# Substitutions in a minibinder against a bacterial polymer-forming cytoskeletal protein

The target is a polymer-forming cytoskeletal protein from bacteria.

Target sequence: MKKTKDEINAFLGKDTEFEGKFSFTGAVRVDGKISGEIFSNGTLIVGESAAIKAQIHVADIIISGEVHGDILAEKKIEITVPGKLFGNIKTPKLVLEEGVIFEGNCKMKNLKQETEKDTALSPKKTEGLSVLK

Starting binder, 72 residues: NPKPSRPNAKEIRRGNLVIYLYPDLSVEVFFPDGEMMLKMEYKKKPREGLLHKVRFSAEDDLSTTQEELLRQ

This is the structural model for those sequences.
């Protein structure tokens, strides 16, 4: 069996209760409670039991649990049953399984290379230059 | 000479990972080549009794809690 970029580097279990800044590379699965800020160049996997209240900036995110907050996903947001997302999102690709809950605004964006101001989930001025569809 | 600022951090090696545990239970984990694997920076110290289990999948028997890391 081959190892891919989807290999999970860490698992934050159901007992996790974290408030702060969480950064990572590769893929991380969360089954617990996280609030604050999440930043990665990789994949966040939100398990069915997870509760997240955060500003999230990742490449990919797969939501099967409950997320409150704004998400910038450079590549894709996917919500699978029984996932729930409450907040605003920006991503070039949004995949919703039938039966999920999404309440908020979605901006589909075509991300470009000049994103020198998108280095973190901080309130920078206008973000990257992707504006078109 | 610039040096990494890790005041009072406990350095723990598990498998081929390098873990820095700080007094506020914040943690940094690095791969052998120095690339950051993850960083958890608490804004508020976790409540007693709410242990965080983090498994580092590079080695399946690795599990990490604040209590387990402090024991090292």
């Amino acid at each position: 069996m081959k190892k891919t970029k989807d290999e999970i580097n860490a698992f934050l279990g159901k007992d996790t209760e974290f408030e702060g800044k969480f950064s990572f590379t590769g893929a991380v699965r969360v089954d617990g409670k996280i609030s604050g800020e999440i930043f990665s160049n990789g994949t966040l996997i939100v398990g069915e039991s997870a509760a997240i209240k955060a500003q999230i900036h990742v490449a990919d995110i797969i939501i099967s649990g409950e997320v409150h907050g704004d998400i910038l996903a450079e590549k894709k947001i996917e919500i699978t049953v029984p996932g729930k997302l409450f907040g605003n999102i920006k991503t070039p690709k949004l995949v919703l399984e039938e039966g999920v809950i999404f309440e908020g605004n979605c901006k589909m964006k075509n991300l470009k290379q000049e994103t020198e101001k998108d280095t973190a989930l901080s309130p920078k001025k206008t973000e990257g230059l992707s504006v078109l569809k | 000479n610039p040096k990494p600022s890790r005041p009072n951090a406990k350095e723990i090696r598990r498998g081929n990972l390098v873990i820095y545990l700080y007094p506020d239970l914040s943690v940094e984990v690095f791969f052998p080549d120095g690339e950051m694997m993850l960083k958890m920076e608490y804004k508020k110290k976790p409540r007693e009794g709410l242990l965080h289990k983090v498994r580092f999948s590079a080695e399946d028997d690795l599990s990490t809690t604040q209590e387990e890391l402090l024991r090292q």

The site centres on the strands and loops between target I8 and T25, where hydrophobic side chains such as L12, F18, F22 and F24 lie among polar ones. The starting binder meets it with strands 4 and 5 and their flanking loops. All structures are computed, and every ranking is a prediction from a modelled interface rather than a measurement. Each variant carries two binder substitutions and is compared with the baseline, the best design up to that point.

1. E35→R with K39→A ranks worse than the starting design. Binder loop residue E35 only grazes target T25, while K39, in strand 4, forms a backbone hydrogen bond with target S23. Alanine could in principle keep that bond, but the variant has no reliable placement, so the cause is unclear.

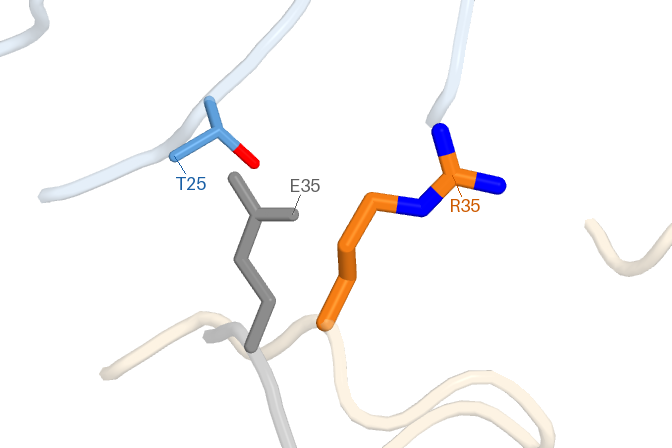
Binder E35→R near target T25, overlaid on the earlier pose, with the old side chain gray, the new one orange and target residues blue. In every panel, a dashed line is a polar contact in that particular model; the description keeps to bonds found in a majority of the models.

2. M40→F with K53→Y ranks better and becomes the baseline. In binder strand 4, F40 keeps methionine's contacts with target F18 and F22 and also reaches L12. Binder loop residue Y53 retains the backbone bond to target G13 and adds packing against D15 and T16. Binder L50 gains contacts with target T16 and F18, though a few others lapse. Both rings plausibly cover more surface than the flexible chains they replace.

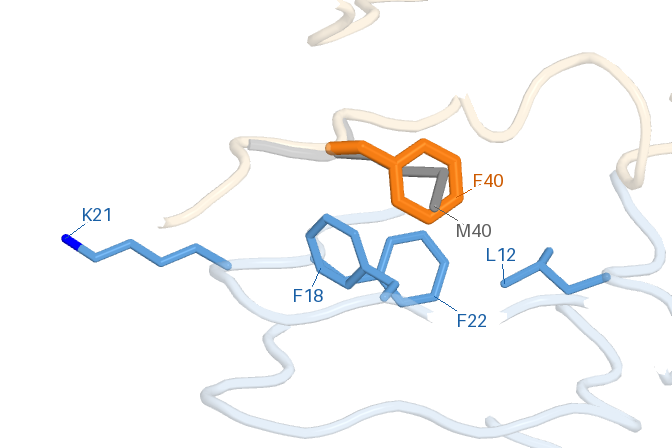
Binder M40→F with target L12, F18, K21 and F22.

3. L25→E with F56→D is expected to hurt. Binder position 25, in strand 3, makes no lasting target contact in either form. In strand 5, F56 rests against target A10, whereas aspartate does not. The binder shifts, losing the Y53 bond to target G13 and V54 packing on target L12. A carboxylate is probably a poor replacement for a ring beside this nonpolar patch.

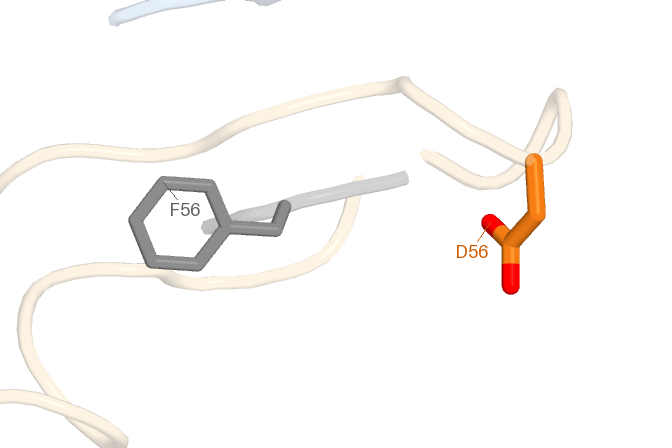
Binder F56→D, with the old binder overlaid on the new pose and no target residue close enough to draw.

4. L17→F with M36→E ranks far lower. Binder L17, in strand 2, has no persistent target contact. Binder loop residue M36 lies against target S23 and F24 and hydrogen-bonds to T25 through its backbone. The variant cannot be docked with confidence, perhaps because a charged group suits the F24 ring less well than methionine does.

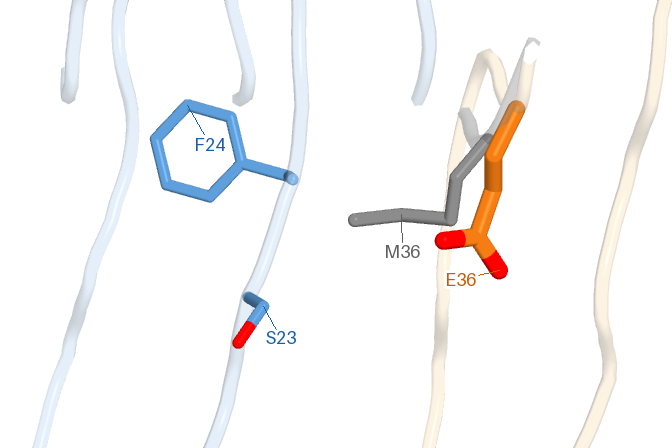
Binder M36→E with target S23 and F24, overlaid on the earlier pose.

5. M36→E with M37→V also ranks far below the baseline. Binder M37, in strand 4, normally touches target N9 and pairs with the T25 backbone. The pose moves, and neither new residue holds a stable contact. Two poor results now share M36→E, which suggests that this position needs a nonpolar chain, though neither isolates it.

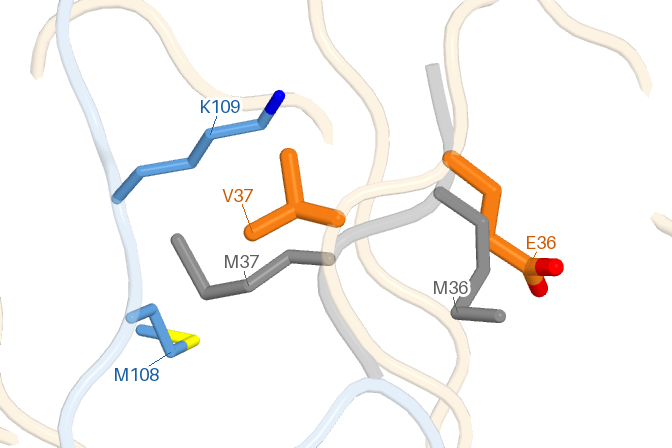
Binder M36→E and M37→V with target M108 and K109, the old binder overlaid on the new pose.

6. E41→T with Y42→F is expected to hurt considerably. Binder E41 pairs its strand 4 backbone with target K21, and the adjoining loop residue Y42 packs against target F18. The substitutions remove a negative charge and a hydroxyl. No dependable pose emerges, and the old contacts do not show which loss matters.

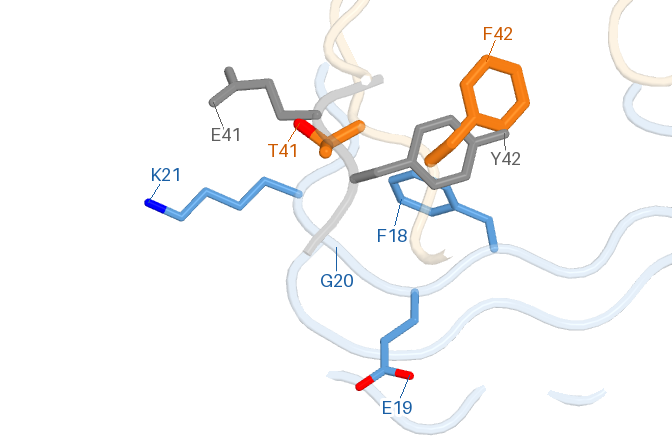
Binder E41→T and Y42→F with target F18, E19, G20 and K21, overlaid on the earlier pose.

7. L38→I with K39→E ranks much worse. In strand 4, binder L38 contacts target F24, and K39 bonds to the S23 backbone. The variant's position on the target is uncertain. Branching closer to the backbone at 38 or reversing the charge at 39 could each disturb this paired strand.

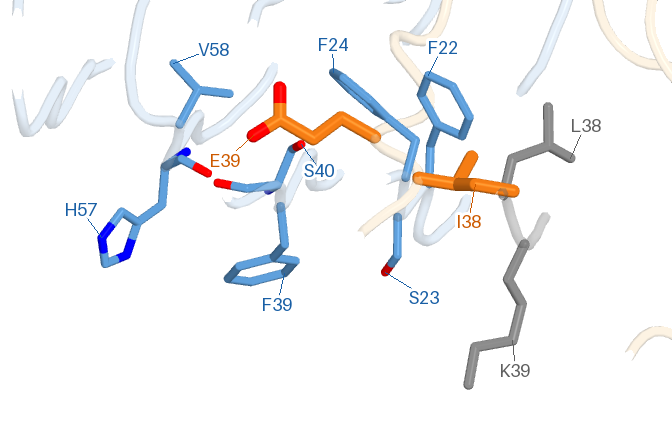
Binder L38→I and K39→E near target F22, S23 and F24, overlaid on the earlier pose.

8. L51→K with H52→L ranks far higher and is carried forward as the baseline. Neither binder loop residue had a stable target contact in the previous baseline. K51 now packs against target E17, pairs with its backbone and forms a salt bridge with it, while L52 packs against target F18. Binder L38 moves from target F24 to A10 and F22, Y53 gains a hydrogen bond to target T16, and K43 loses its bond to target E19. The gain likely reflects matched chemistry: a cation beside an acid and a hydrocarbon beside a ring.

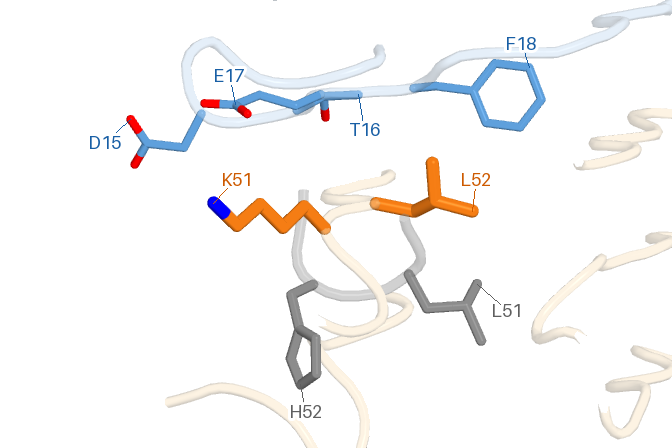
Binder L51→K and H52→L with target D15, T16, E17 and F18, the old binder overlaid on the new pose.

9. K51→A with E59→I ranks lower. Binder A51 keeps the backbone bond to target E17 but gives up the packing and salt bridge. Binder loop position 59 stays out of regular contact either way. The lysine side chain therefore appears useful, although an indirect effect of I59 is possible.

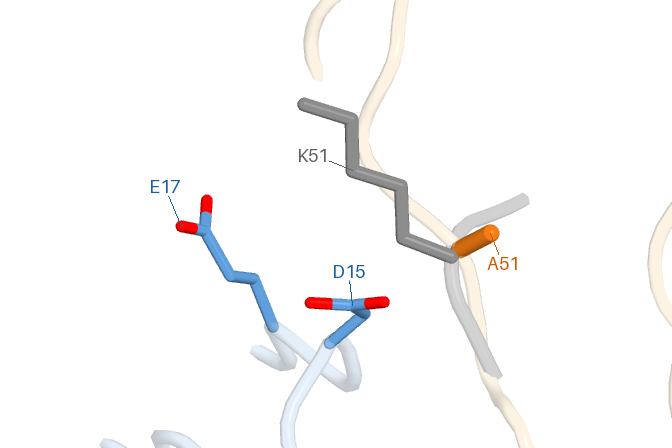
Binder K51→A with target D15 and E17.

10. F40→S with Y42→F ranks far worse. Binder F40 spans target L12, F18 and F22, and Y42 also leans on F18. No convincing pose is found. Small, polar serine would probably leave this hydrophobic cluster uncovered, but Y42→F also appears in variant 6 and may contribute.

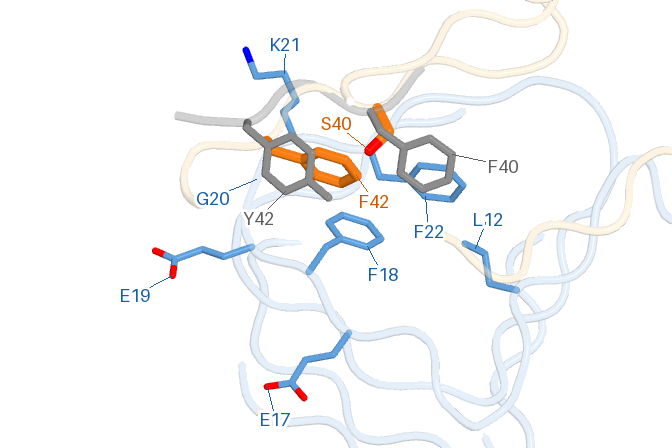
Binder F40→S and Y42→F near target L12, F18 and F22.

11. F40→L with F56→I is expected to hurt substantially. Binder L40 still contacts target F18 and F22 but misses L12. Binder F56 only brushes target N9 and A10 in this baseline, and isoleucine loses even that. The pose shifts, breaking the backbone bond between binder K51 and target E17. Hydrophobic character alone seems insufficient to replace these two rings.

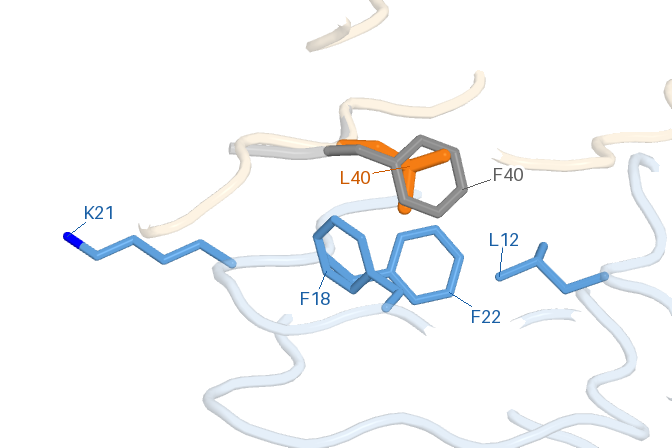
Binder F40→L with target L12, F18, K21 and F22.

12. M37→F with S57→A ranks much lower. Binder F37 keeps the contacts with target N9 and T25 and adds A10. Binder loop residue A57 keeps serine's backbone bond to target N9 and now packs there too. These added contacts leave the decline unexplained.

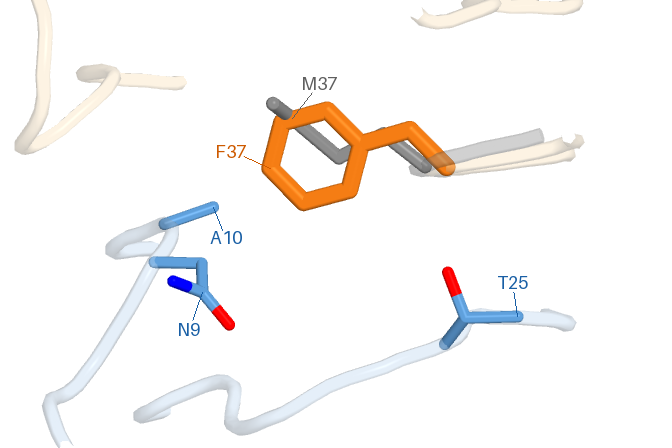
Binder M37→F with target N9, A10 and T25.

13. P32→L with L52→Y ranks far beneath the baseline. Binder loop position 32 makes no sustained target contact before or after. Y52 loses leucine's packing against target F18, binder K51 loses its backbone bond to target E17, and binder L38 returns to target F24. The larger, more polar tyrosine may fit poorly here, though removing the proline could also alter the binder's shape.

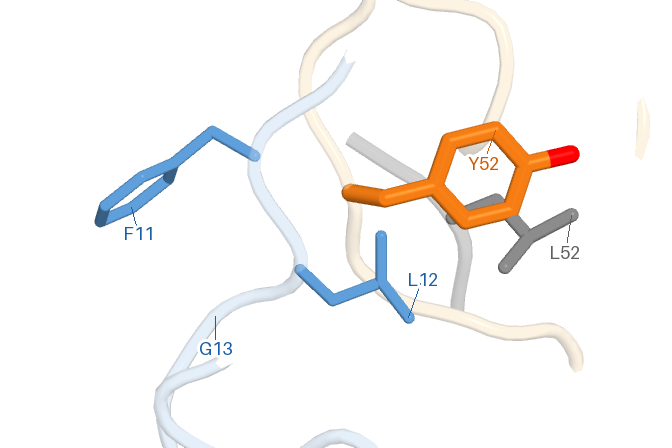
Binder L52→Y with target F11, L12 and G13, the old binder overlaid on the new pose.

14. E41→K with L52→I ranks much worse. Binder E41 pairs with the backbone of target K21, and L52 covers target F18, but the variant has no well-defined pose. Lysine could be repelled by target K21, and isoleucine may not reproduce leucine's fit. The two effects cannot be separated.

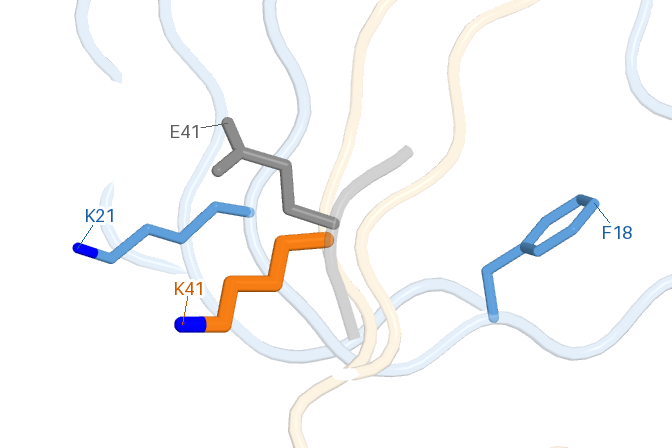
Binder E41→K with target F18 and K21.

15. D33→S with E35→K is expected to hurt. Neither acidic binder loop residue holds a target contact in the baseline. S33 makes none either, while K35 gains packing against target T25, so the contacts do not account for the result. As in variant 1, a positive charge at binder position 35 accompanies a lower rank.

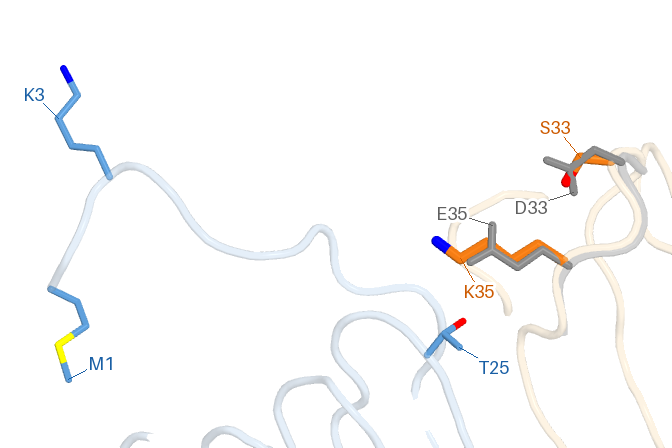
Binder D33→S and E35→K with target M1, K3 and T25.

16. F40→M with E41→T ranks far lower. Binder M40 still reaches target L12, F18 and F22, and T41 keeps the backbone bond to target K21. The pose nevertheless shifts: binder L38 trades target A10 and F22 for F24, and K51 loses its backbone pairing with target E17. Touching the same residues may not preserve the fit that phenylalanine and glutamate provide.

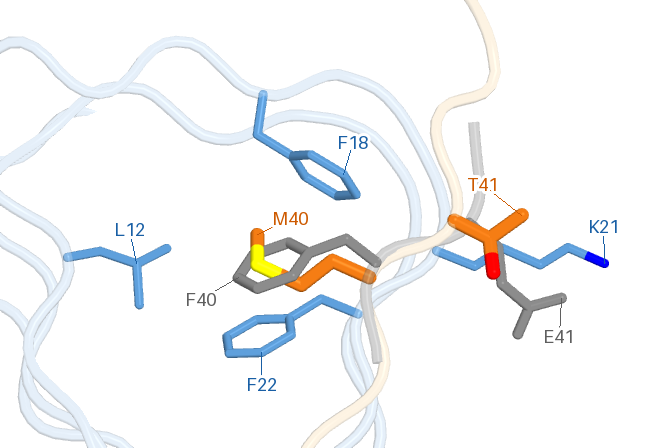
Binder F40→M and E41→T with target L12, F18, K21 and F22.

17. L38→I with E41→Y ranks far worse. Binder I38 keeps target F22 but exchanges A10 for F24, and Y41 adds packing to the backbone bond with target K21. Binder M36 loses its contacts with target S23, F24 and T25, suggesting that this end of the interface is rearranged unfavorably.

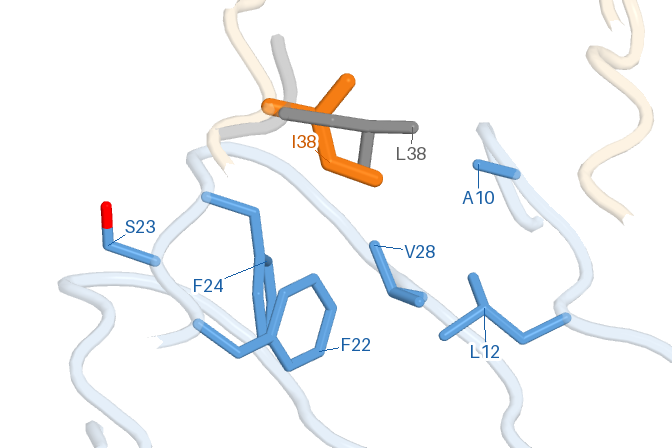
Binder L38→I near target A10, L12, F22 and F24.

The best design overall is variant 8, carrying M40→F, L51→K, H52→L and K53→Y. It ranks far better than the start, and its interface is predicted with confidence.

Final binder: NPKPSRPNAKEIRRGNLVIYLYPDLSVEVFFPDGEMMLKFEYKKKPREGLKLYVRFSAEDDLSTTQEELLRQ

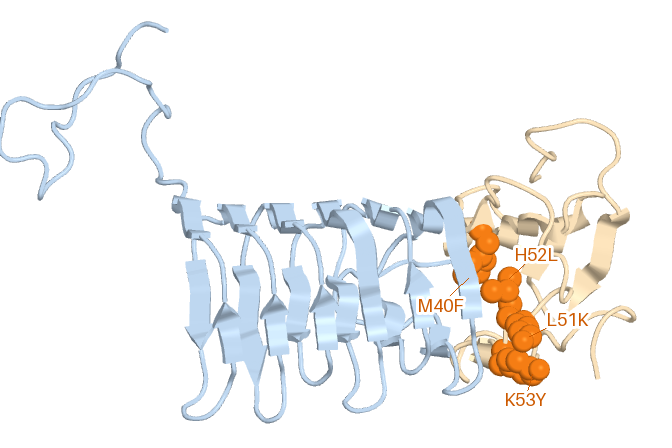
The final complex, with the target pale blue, the binder pale orange and side chains that differ from the start as orange spheres.

For this target, the predictions favor backbone pairing along two stretches: binder 37, 39 and 41 with target T25, S23 and K21, and binder 51, 53, 55 and 57 with target E17, G13, F11 and N9. They also favor closely fitted hydrophobic side chains. Binder F40 covers target L12, F18 and F22, supported by L38 at A10 and F22, Y42 and L52 at F18, V54 at L12, and M36 at F24. On the polar surface, they favor lysine at binder 51 for target E17 and tyrosine at 53 beside target D15 and T16.

The predictions argue against acids at binder 36 or 56, positive charge at 35, smaller or more flexible chains at 40, and replacing E41 or Y42. Even isoleucine for leucine at 38 or 52 accompanies large drops. Because all substitutions come in pairs, these single-position preferences remain inferences.